Shaping a nanobody against a Vibrio cold-shock domain

Let's begin with the surface the binder covers. It is a face of beta strands on a cold-shock domain (CSD) protein from Vibrio, with aromatic side chains lying exposed across it, charged loops around the rim and a helical leucine to one side. Our binder is a nanobody of 118 residues. Every structure and outcome we discuss comes from computation, and none has been measured.

The target sequence: MHRLKAQVTWFNQDKRFGFAVPDIVAVDVLINLNLLNTPELVLEVGDRVYVEFQQKDGAFYATNVIPL

The starting nanobody: EVQLVESGGGLVQPGGSLTLSCAASGFTFLDYLMAWYRQAPGKKRELVAAILSDGDRYYMDSVKGRFTISRDNAKNSVYLQMNSLRAEDTAVYYCARLSLSGPGSASWGQGTLVTVSS

In silico complex, binder last:
Amino acid sequence: MHRLKAQVTWFNQDKRFGFAVPDIVAVDVLINLNLLNTPELVLEVGDRVYVEFQQKDGAFYATNVIPL
Amino acid sequence: EVQLVESGGGLVQPGGSLTLSCAASGFTFLDYLMAWYRQAPGKKRELVAAILSDGDRYYMDSVKGRFTISRDNAKNSVYLQMNSLRAEDTAVYYCARLSLSGPGSASWGQGTLVTVSS
């Protein structure tokens, strides 16, 4: 399980869904806040976060997002 | 069965334009994020553009103002209009379906090659 600093590059507030890119690994991590049981967390483009993620079928999915 | 079929790739001069198409079948098109990724030789696959069913769109910085993603929900199709093409846009372009409803797998097309060269 890897926790990396990342920046939010896109976020749709209505769907609570977006992407972040870790600082040291050039991958697009999918963030779905509805799946992370974090109802009070709000993200927007440019936010700095820690992400934990897993790879499945060539895509990267956040398993945890912690605001910095 | 889920199918994503890309078309429209080819050889084009710098500054030229191409339109990529992705025909989707085998799933409820409106329930998914649709995206274009690309992979150049020796590089990792990277997200180029994405579009939600409500029309909200994402573009990577290097293509903003040059590329336009769109979807036609009645035709189950996604498009990428690529203008002002550059040599660094050379890659295999993949249509992708990304789940919004759970930790899911991506579905990928077989890819269409875009070559930008004199």
């Amino acid at each position: 399980m890897h926790r990396l600093k990342a920046q939010v590059t896109w976020f749709n507030q209505d769907k609570r869904f977006g992407f972040a890119v870790p600082d040291i690994v050039a991958v697009d991590v999918l963030i779905n806040l509805n799946l992370l049981n974090t109802p009070e967390l709000v993200l927007e483009v440019g936010d700095r976060v820690y992400v934990e993620f897993q790879q499945k079928d060539g895509a990267f999915y956040a398993t945890n997002v912690i605001p910095l | 069965e889920v199918q994503l079929v890309e078309s429209g790739g080819g050889l084009v001069q710098p500054g030229g334009s191409l339109t990529l198409s992705c025909a989707a079948s085998g799933f409820t098109f409106l329930d998914y994020l649709m995206a274009w990724y690309r992979q150049a030789p020796g590089k990792k696959r990277e997200l180029v553009a994405a579009i939600l069913s409500d029309g909200d769109r994402y573009y990577m910085d290097s293509v903003k103002g040059r590329f336009t993603i769109s979807r036609d929900n009645a035709k189950n199709s996604v498009y990428l209009q690529m203008n002002s093409l550059r040599a660094e846009d050379t890659a295999v372009y993949y249509c992708a379906r990304l789940s919004l409803s759970g930790p899911g797998s991506a579905s990928w097309g077989q890819g269409t090659l875009v070559t930008v060269s004199s």

Numbering runs sequentially along each chain, with no antibody scheme. At the start, L33 in the binder's CDR1 rests against target W10, F17 and F19, while L52, D56 and Y58 in CDR2 gather around target W10. CDR3 lays L98 on target L30 and L100 on target F17, and makes backbone hydrogen bonds with target N32 and Y61. The framework joins in, with L47 against target F19 and D28, and W108 at target D57 and G58. Each trial is compared with the best design so far, which we will call the template, and every substitution is in the binder.

Trial 1 makes S53D+Y58W+L98K+A106T, and the result is a large predicted loss. In the template, S53 grazes target K15, Y58 covers target T9 and W10, L98 meets target L30, and A106 has a backbone hydrogen bond with target Y61. The variant cannot be placed reliably on the target. A charge at the hydrophobic position 98 is a reasonable suspect, but this trial cannot separate the four substitutions.

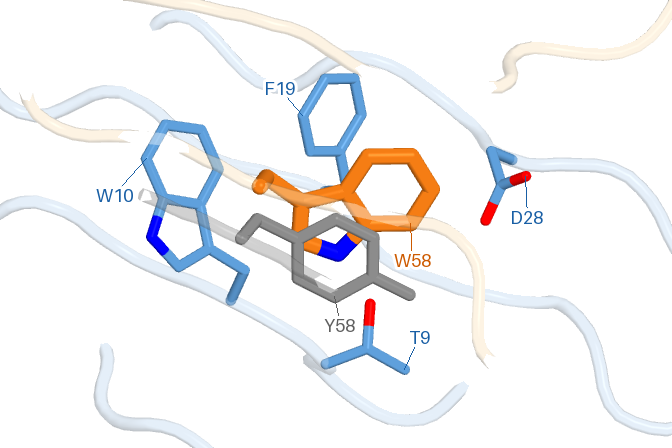
Y58W beside target T9, W10, F19 and D28, with the old side chain in gray, the new one in orange and the target's residues in blue. In every panel, a dashed line is a polar contact in that particular model; a bond that most other predictions lack is treated as absent in the text.

Trial 2, D56Y, leaves the prediction essentially unchanged. The tyrosine keeps contact with target W10 and trades the aspartate's hydrogen bond to target N12 for packing. Nearby, binder L52 shifts from target W10 and N12 to F17. Contacts seem to be redistributed with no net benefit, and we keep the starting template.

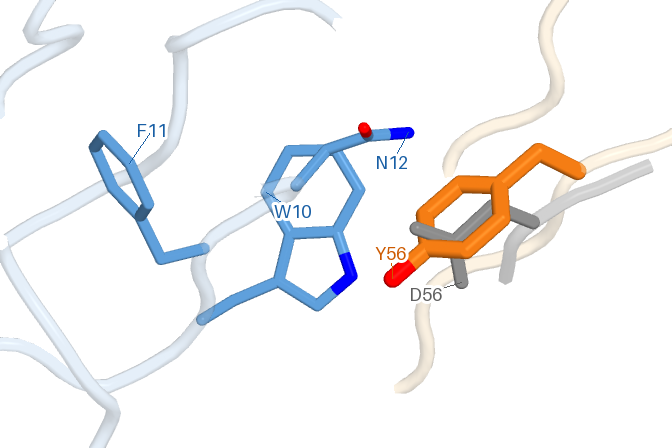
D56Y with target W10, F11 and N12.

In trial 3, G104L brings a predicted gain. This CDR3 glycine only skims target K56 and Y61. The leucine lies against the Y61 ring and makes a backbone hydrogen bond with K56, while binder A106 picks up one with target D57. A hydrophobic side chain probably covers aromatic surface that glycine leaves open, and may help settle the loop. This variant becomes the template.

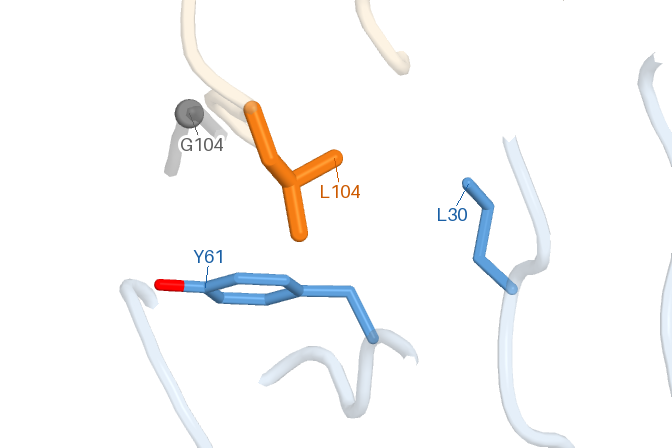
G104L with target L30 and Y61.

Trial 4 takes L98K alone and gives a large predicted loss. The CDR3 leucine sits against target L30, and with lysine there is no dependable model of the complex. The likely cost is pulling a charged group out of water onto a hydrophobic patch. That could also be enough to account for trial 1, though it does not clear the other substitutions there.

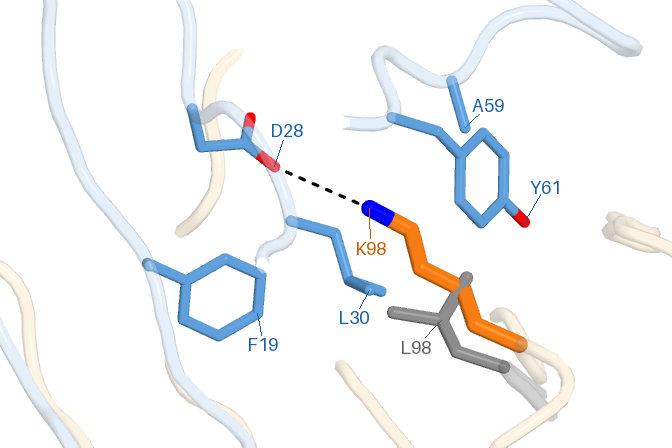
L98K among target F19, D28, L30, A59 and Y61.

Trial 5 combines L33F+D54H+Y58D+L104F, for a large predicted loss. Rigid rings replace the leucines that meet the target's aromatic cluster and its Y61. Histidine replaces an aspartate that hydrogen-bonds to target N12, and a carboxylate replaces the tyrosine on target W10. Crowding and lost hydrophobic cover are both plausible, but without a trustworthy arrangement we cannot choose between them.

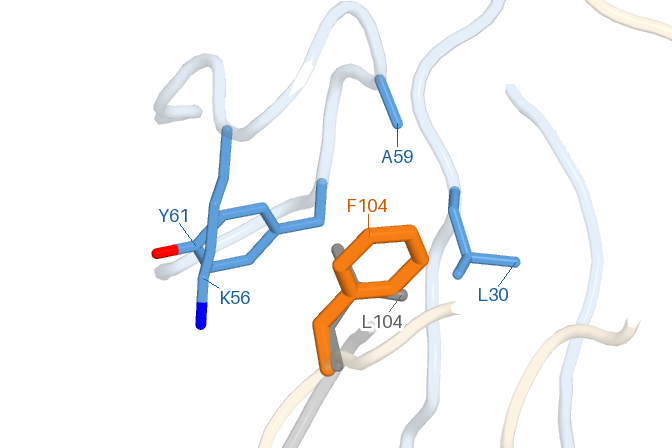
L104F with target L30, K56, A59 and Y61.

With L52G+R57T+G102T+L104G, trial 6 produces a large predicted loss. G52 gives up the leucine's contact with target W10 and N12, and G104 only brushes target Y61. T57 adds a backbone hydrogen bond with target W10, while T102 stays marginal at target L35. Binder L98 also loses target L30. Stripping away two interface leucines probably outweighs whatever is added.

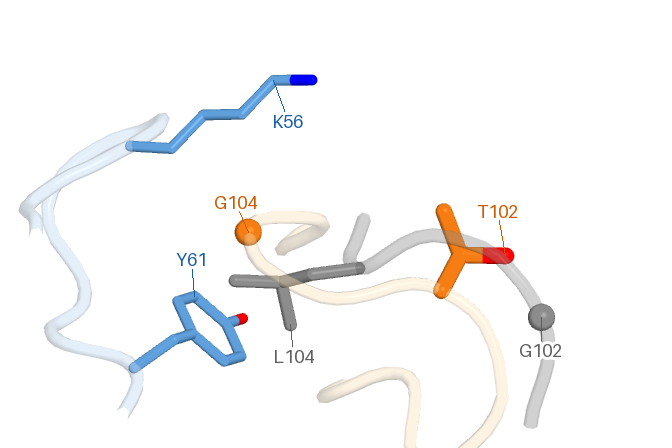
L104G and G102T with target K56 and Y61, the old binder laid onto the new pose.

Trial 7 is L98F, and the prediction holds about level. Phenylalanine keeps the contact with target L30 and extends to target A59, and binder L104 now reaches target L35. Set beside the lysine result, this suggests that position 98 needs hydrophobic character and allows some latitude in size. The template keeps its leucine.

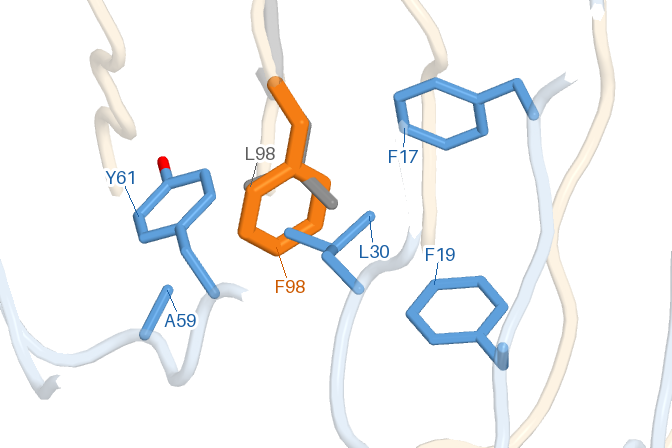
L98F among target F17, F19, L30, A59 and Y61.

Trial 8, L30E+L52G+R57E+L104G, comes out as a large predicted loss. In the template, the binder's own L30 has no lasting contact and R57 only grazes target W10, whereas L52 and L104 rest on target W10 and Y61 respectively. No convincing complex emerges for the variant. The two glycines shared with trial 6 are the natural suspects, although the new charges may contribute.

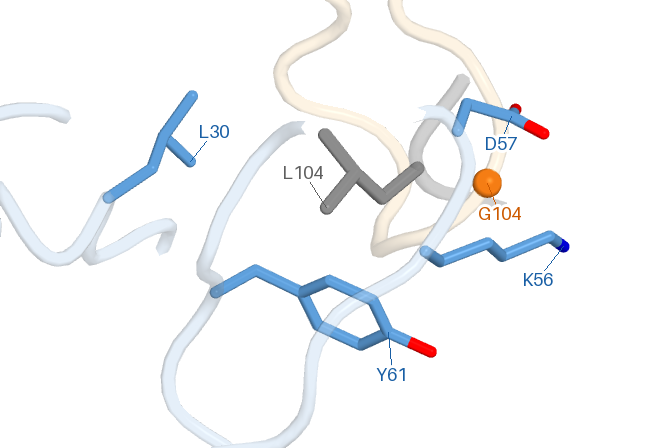
L104G with target L30, K56, D57 and Y61, the variant laid onto the earlier design's pose.

For trial 9 we have L33W, and the predicted loss is large. Leucine here nestles among target W10, F17 and F19, and the tryptophan variant finds no reliable placement. You might expect an aromatic patch to welcome another ring, but the space is probably too tight for a bulky indole.

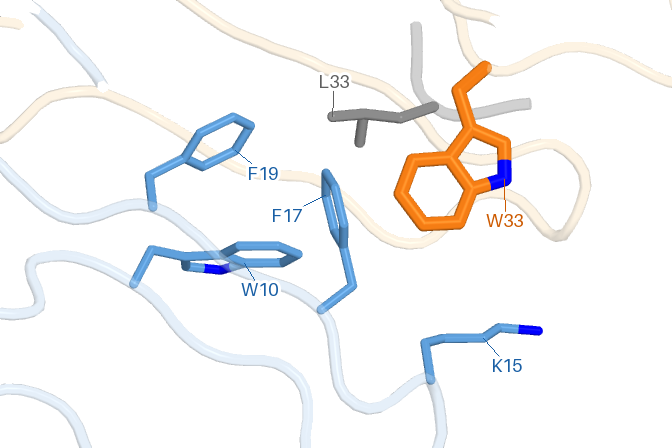
L33W with target W10, K15, F17 and F19.

Trial 10 introduces L52F+S101G+P103Y+L104G and shows a predicted loss. F52 spreads over target W10, K15 and F17, and binder D54 and D56 form salt bridges with that lysine. But G101 and Y103 make only glancing contact around target L35, G104 gives up the hold on target Y61, and binder L33 loses target W10 and F19. The additions in CDR2 apparently fail to pay for looser packing elsewhere.

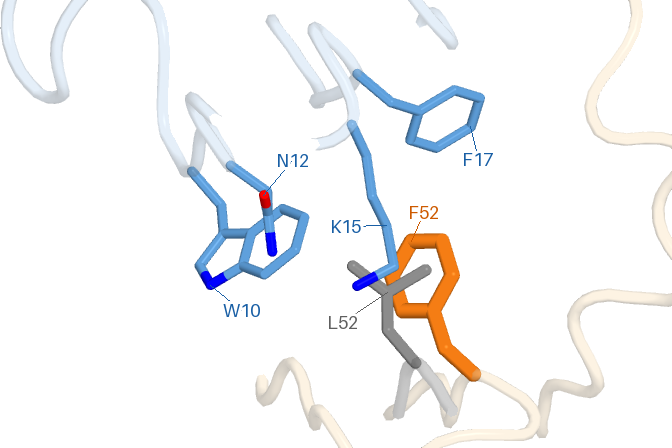
L52F with target W10, N12, K15 and F17.

L100K, in trial 11, causes a large predicted loss. This CDR3 leucine lies on target F17 and has a backbone hydrogen bond with target N32. With lysine, the binder's position becomes uncertain. Lysine could make the same backbone bond, so the trouble is probably its charge beside a nonpolar ring, much as we infer at position 98.

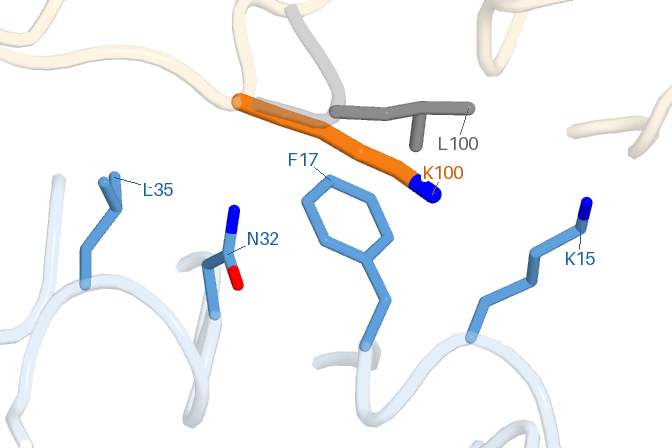
L100K with target K15, F17, N32 and L35.

Trial 12 makes L30I in the binder's CDR1, with no appreciable predicted change. Neither side chain keeps any regular contact with the target, so this conservative swap has little to act on. The template is still the one from trial 3.

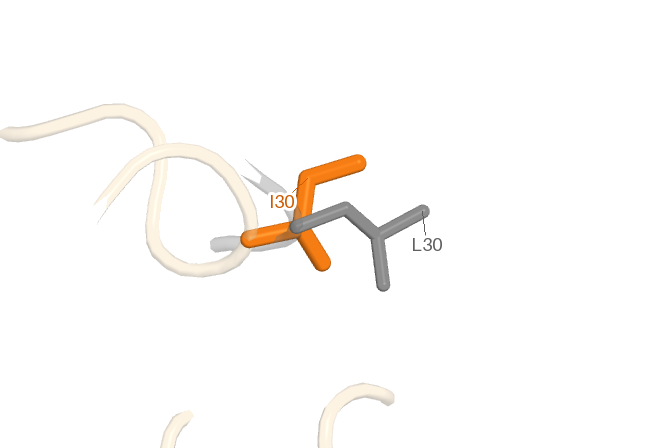
L30I on the binder, with no target residue near enough to draw.

Trial 14 is preceded by trial 13, L33M, which yields a predicted loss. Methionine still meets target F17 and F19 but lets go of target W10. Together with the tryptophan result, this suggests that being hydrophobic is insufficient here, and that leucine's compact, branched shape is what fits among the rings.

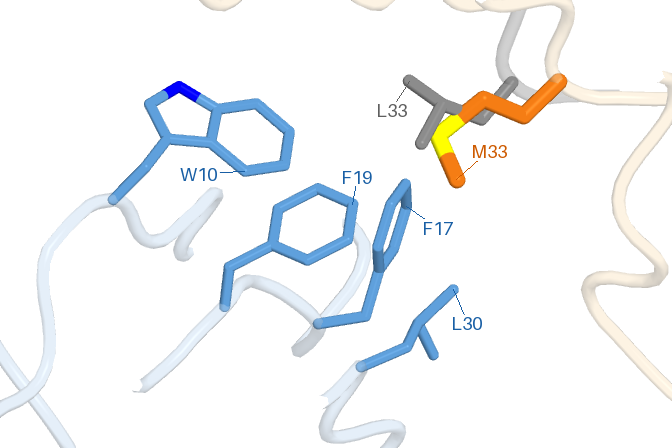
L33M with target W10, F17, F19 and L30.

From G102P in trial 14 we get a predicted gain. Glycine hardly reaches target L35, whereas the proline ring sits against it, and binder L52 adds contact with target F17. Proline offers a small nonpolar surface and restricts the backbone, so it may both cover the target leucine and steady CDR3. We carry it forward with L104.

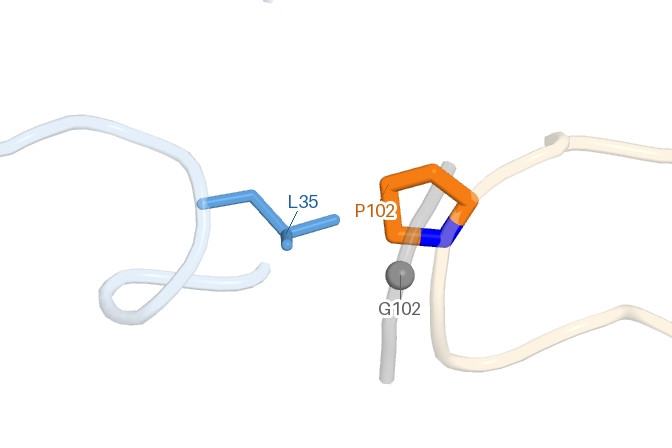
G102P beside target L35.

Trial 15 returns to D56Y on this template, and there is neither a clear predicted gain nor a loss. Tyrosine exchanges the hydrogen bond to target N12 for packing against target W10 and N12, and binder D54 gains a salt bridge with target K15. However, binder L33 and L52 both lose target W10. The tyrosine seems to take over surface its neighbours already cover, and it is not kept.

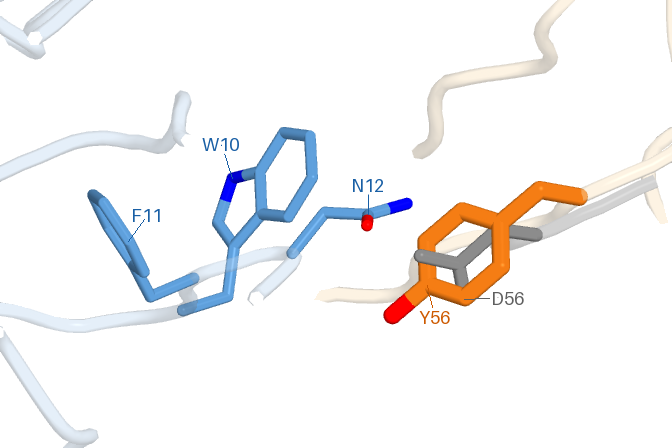
D56Y next to target W10, F11 and N12.

Trial 16 joins L30D+D56Y+Y58M+S105G, and together they give a predicted gain. Binder D30 stays clear of the target. Y56 and M58 both lean on target W10, giving up the old hydrogen bond to target N12 and contact with target T9. G105 keeps the backbone hydrogen bond with target Y61, binder S99 gains another, and binder L100 reaches target L30. Since D56Y alone is neutral, the benefit presumably involves its companions, perhaps a flexible methionine making room or a glycine letting CDR3 settle. All four enter the template.

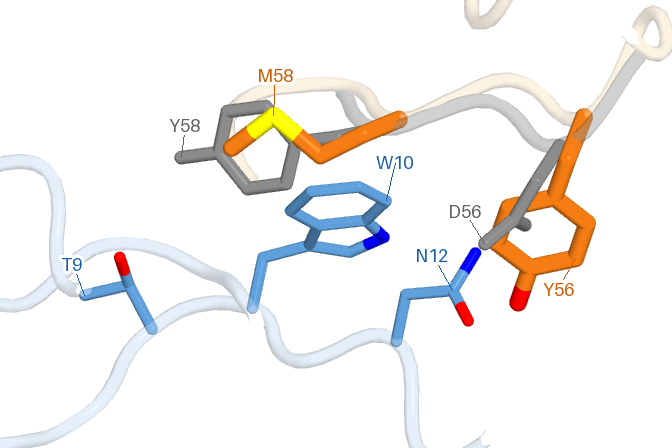
D56Y and Y58M with target T9, W10 and N12.

In trial 17, M58V+L100V+L104W+G105W leads to a large predicted loss. The valines shorten side chains that reach target W10 from position 58 and target F17 and L30 from position 100. The tryptophans add bulk where CDR3 runs close to target L35 and Y61. The complex cannot be modelled with confidence, so lost reach and crowding both remain guesses.

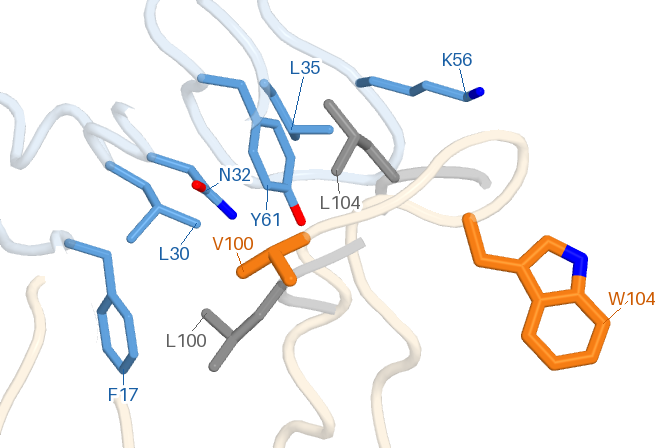
L104W and L100V with target F17, L30, N32, L35, K56 and Y61.

Trial 18 pairs Y56H+M58G, at a predicted loss. Both template residues rest on target W10. Afterwards, histidine only skims target N12 and D14, and glycine scarcely reaches the tryptophan. Uncovering that ring is the likely cost, though we cannot apportion it between the two substitutions.

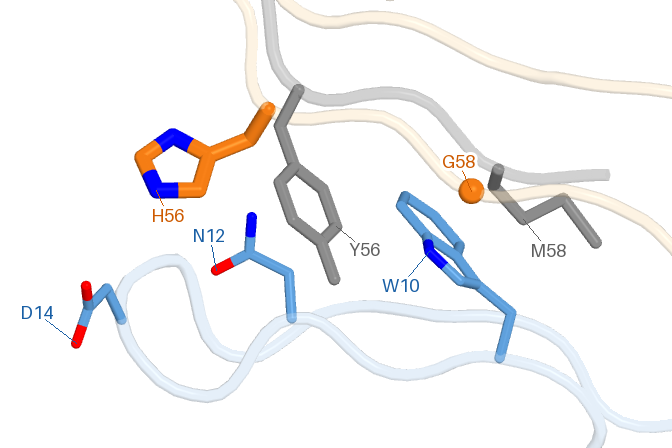
Y56H and M58G with target W10, N12 and D14.

Trial 19 pairs Y56L+R57E, and the outcome is a predicted gain. Leucine retains target W10 and adds target N12 and K15, while position 57 just grazes W10 as either arginine or glutamate. The contacts point toward a better fit for leucine, but the charge reversal may matter too. Both substitutions are kept.

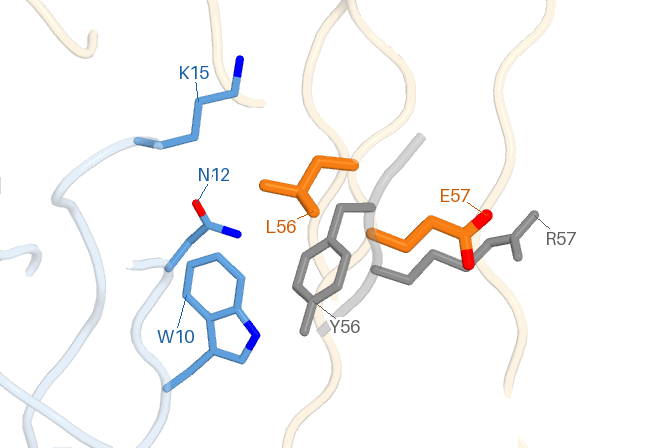
Y56L and R57E with target W10, N12 and K15.

That template is the best design overall. It carries L30D+D56L+R57E+Y58M+G102P+G104L+S105G, shows a large predicted gain over the start, and has a confidently modelled interface.

Its sequence: EVQLVESGGGLVQPGGSLTLSCAASGFTFDDYLMAWYRQAPGKKRELVAAILSDGLEMYMDSVKGRFTISRDNAKNSVYLQMNSLRAEDTAVYYCARLSLSPPLGASWGQGTLVTVSS

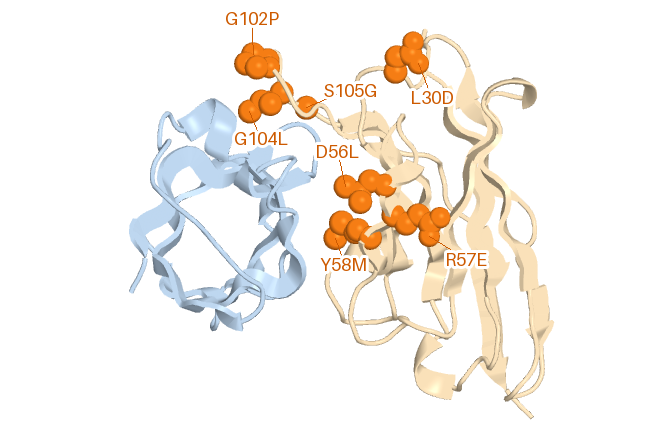
The whole final complex, with the target in pale blue, the binder in pale orange and the side chains that differ from the start as orange spheres.

So what does this target want from a binder? The predictions favor well-fitted hydrophobic side chains over its aromatic face. That means leucine at binder position 33 against target F17 and F19, leucine at 100 against target F17 and L30, and leucine or phenylalanine at 98. In CDR2 they favor keeping target W10 covered, here by L56 and M58, with L52 against target K15 and F17 and binder D54 forming a salt bridge with that lysine.

Along CDR3, the clearest individual benefits come from proline at 102 and leucine at 104, which between them cover target L35 and Y61. Backbone hydrogen bonds tie the loop to target N32, D57 and Y61. Framework L47 and W108 complete the interface, although no trial tests them.

The predictions argue against lysine at binder 98 or 100 and against tryptophan or methionine at 33. Less directly, since the evidence comes from combinations, they discourage glycine at 52 or 58 and large rings at 104 and 105. They favor leaving charge at the edges and covering the middle with nonpolar side chains of the size and shape it can accommodate.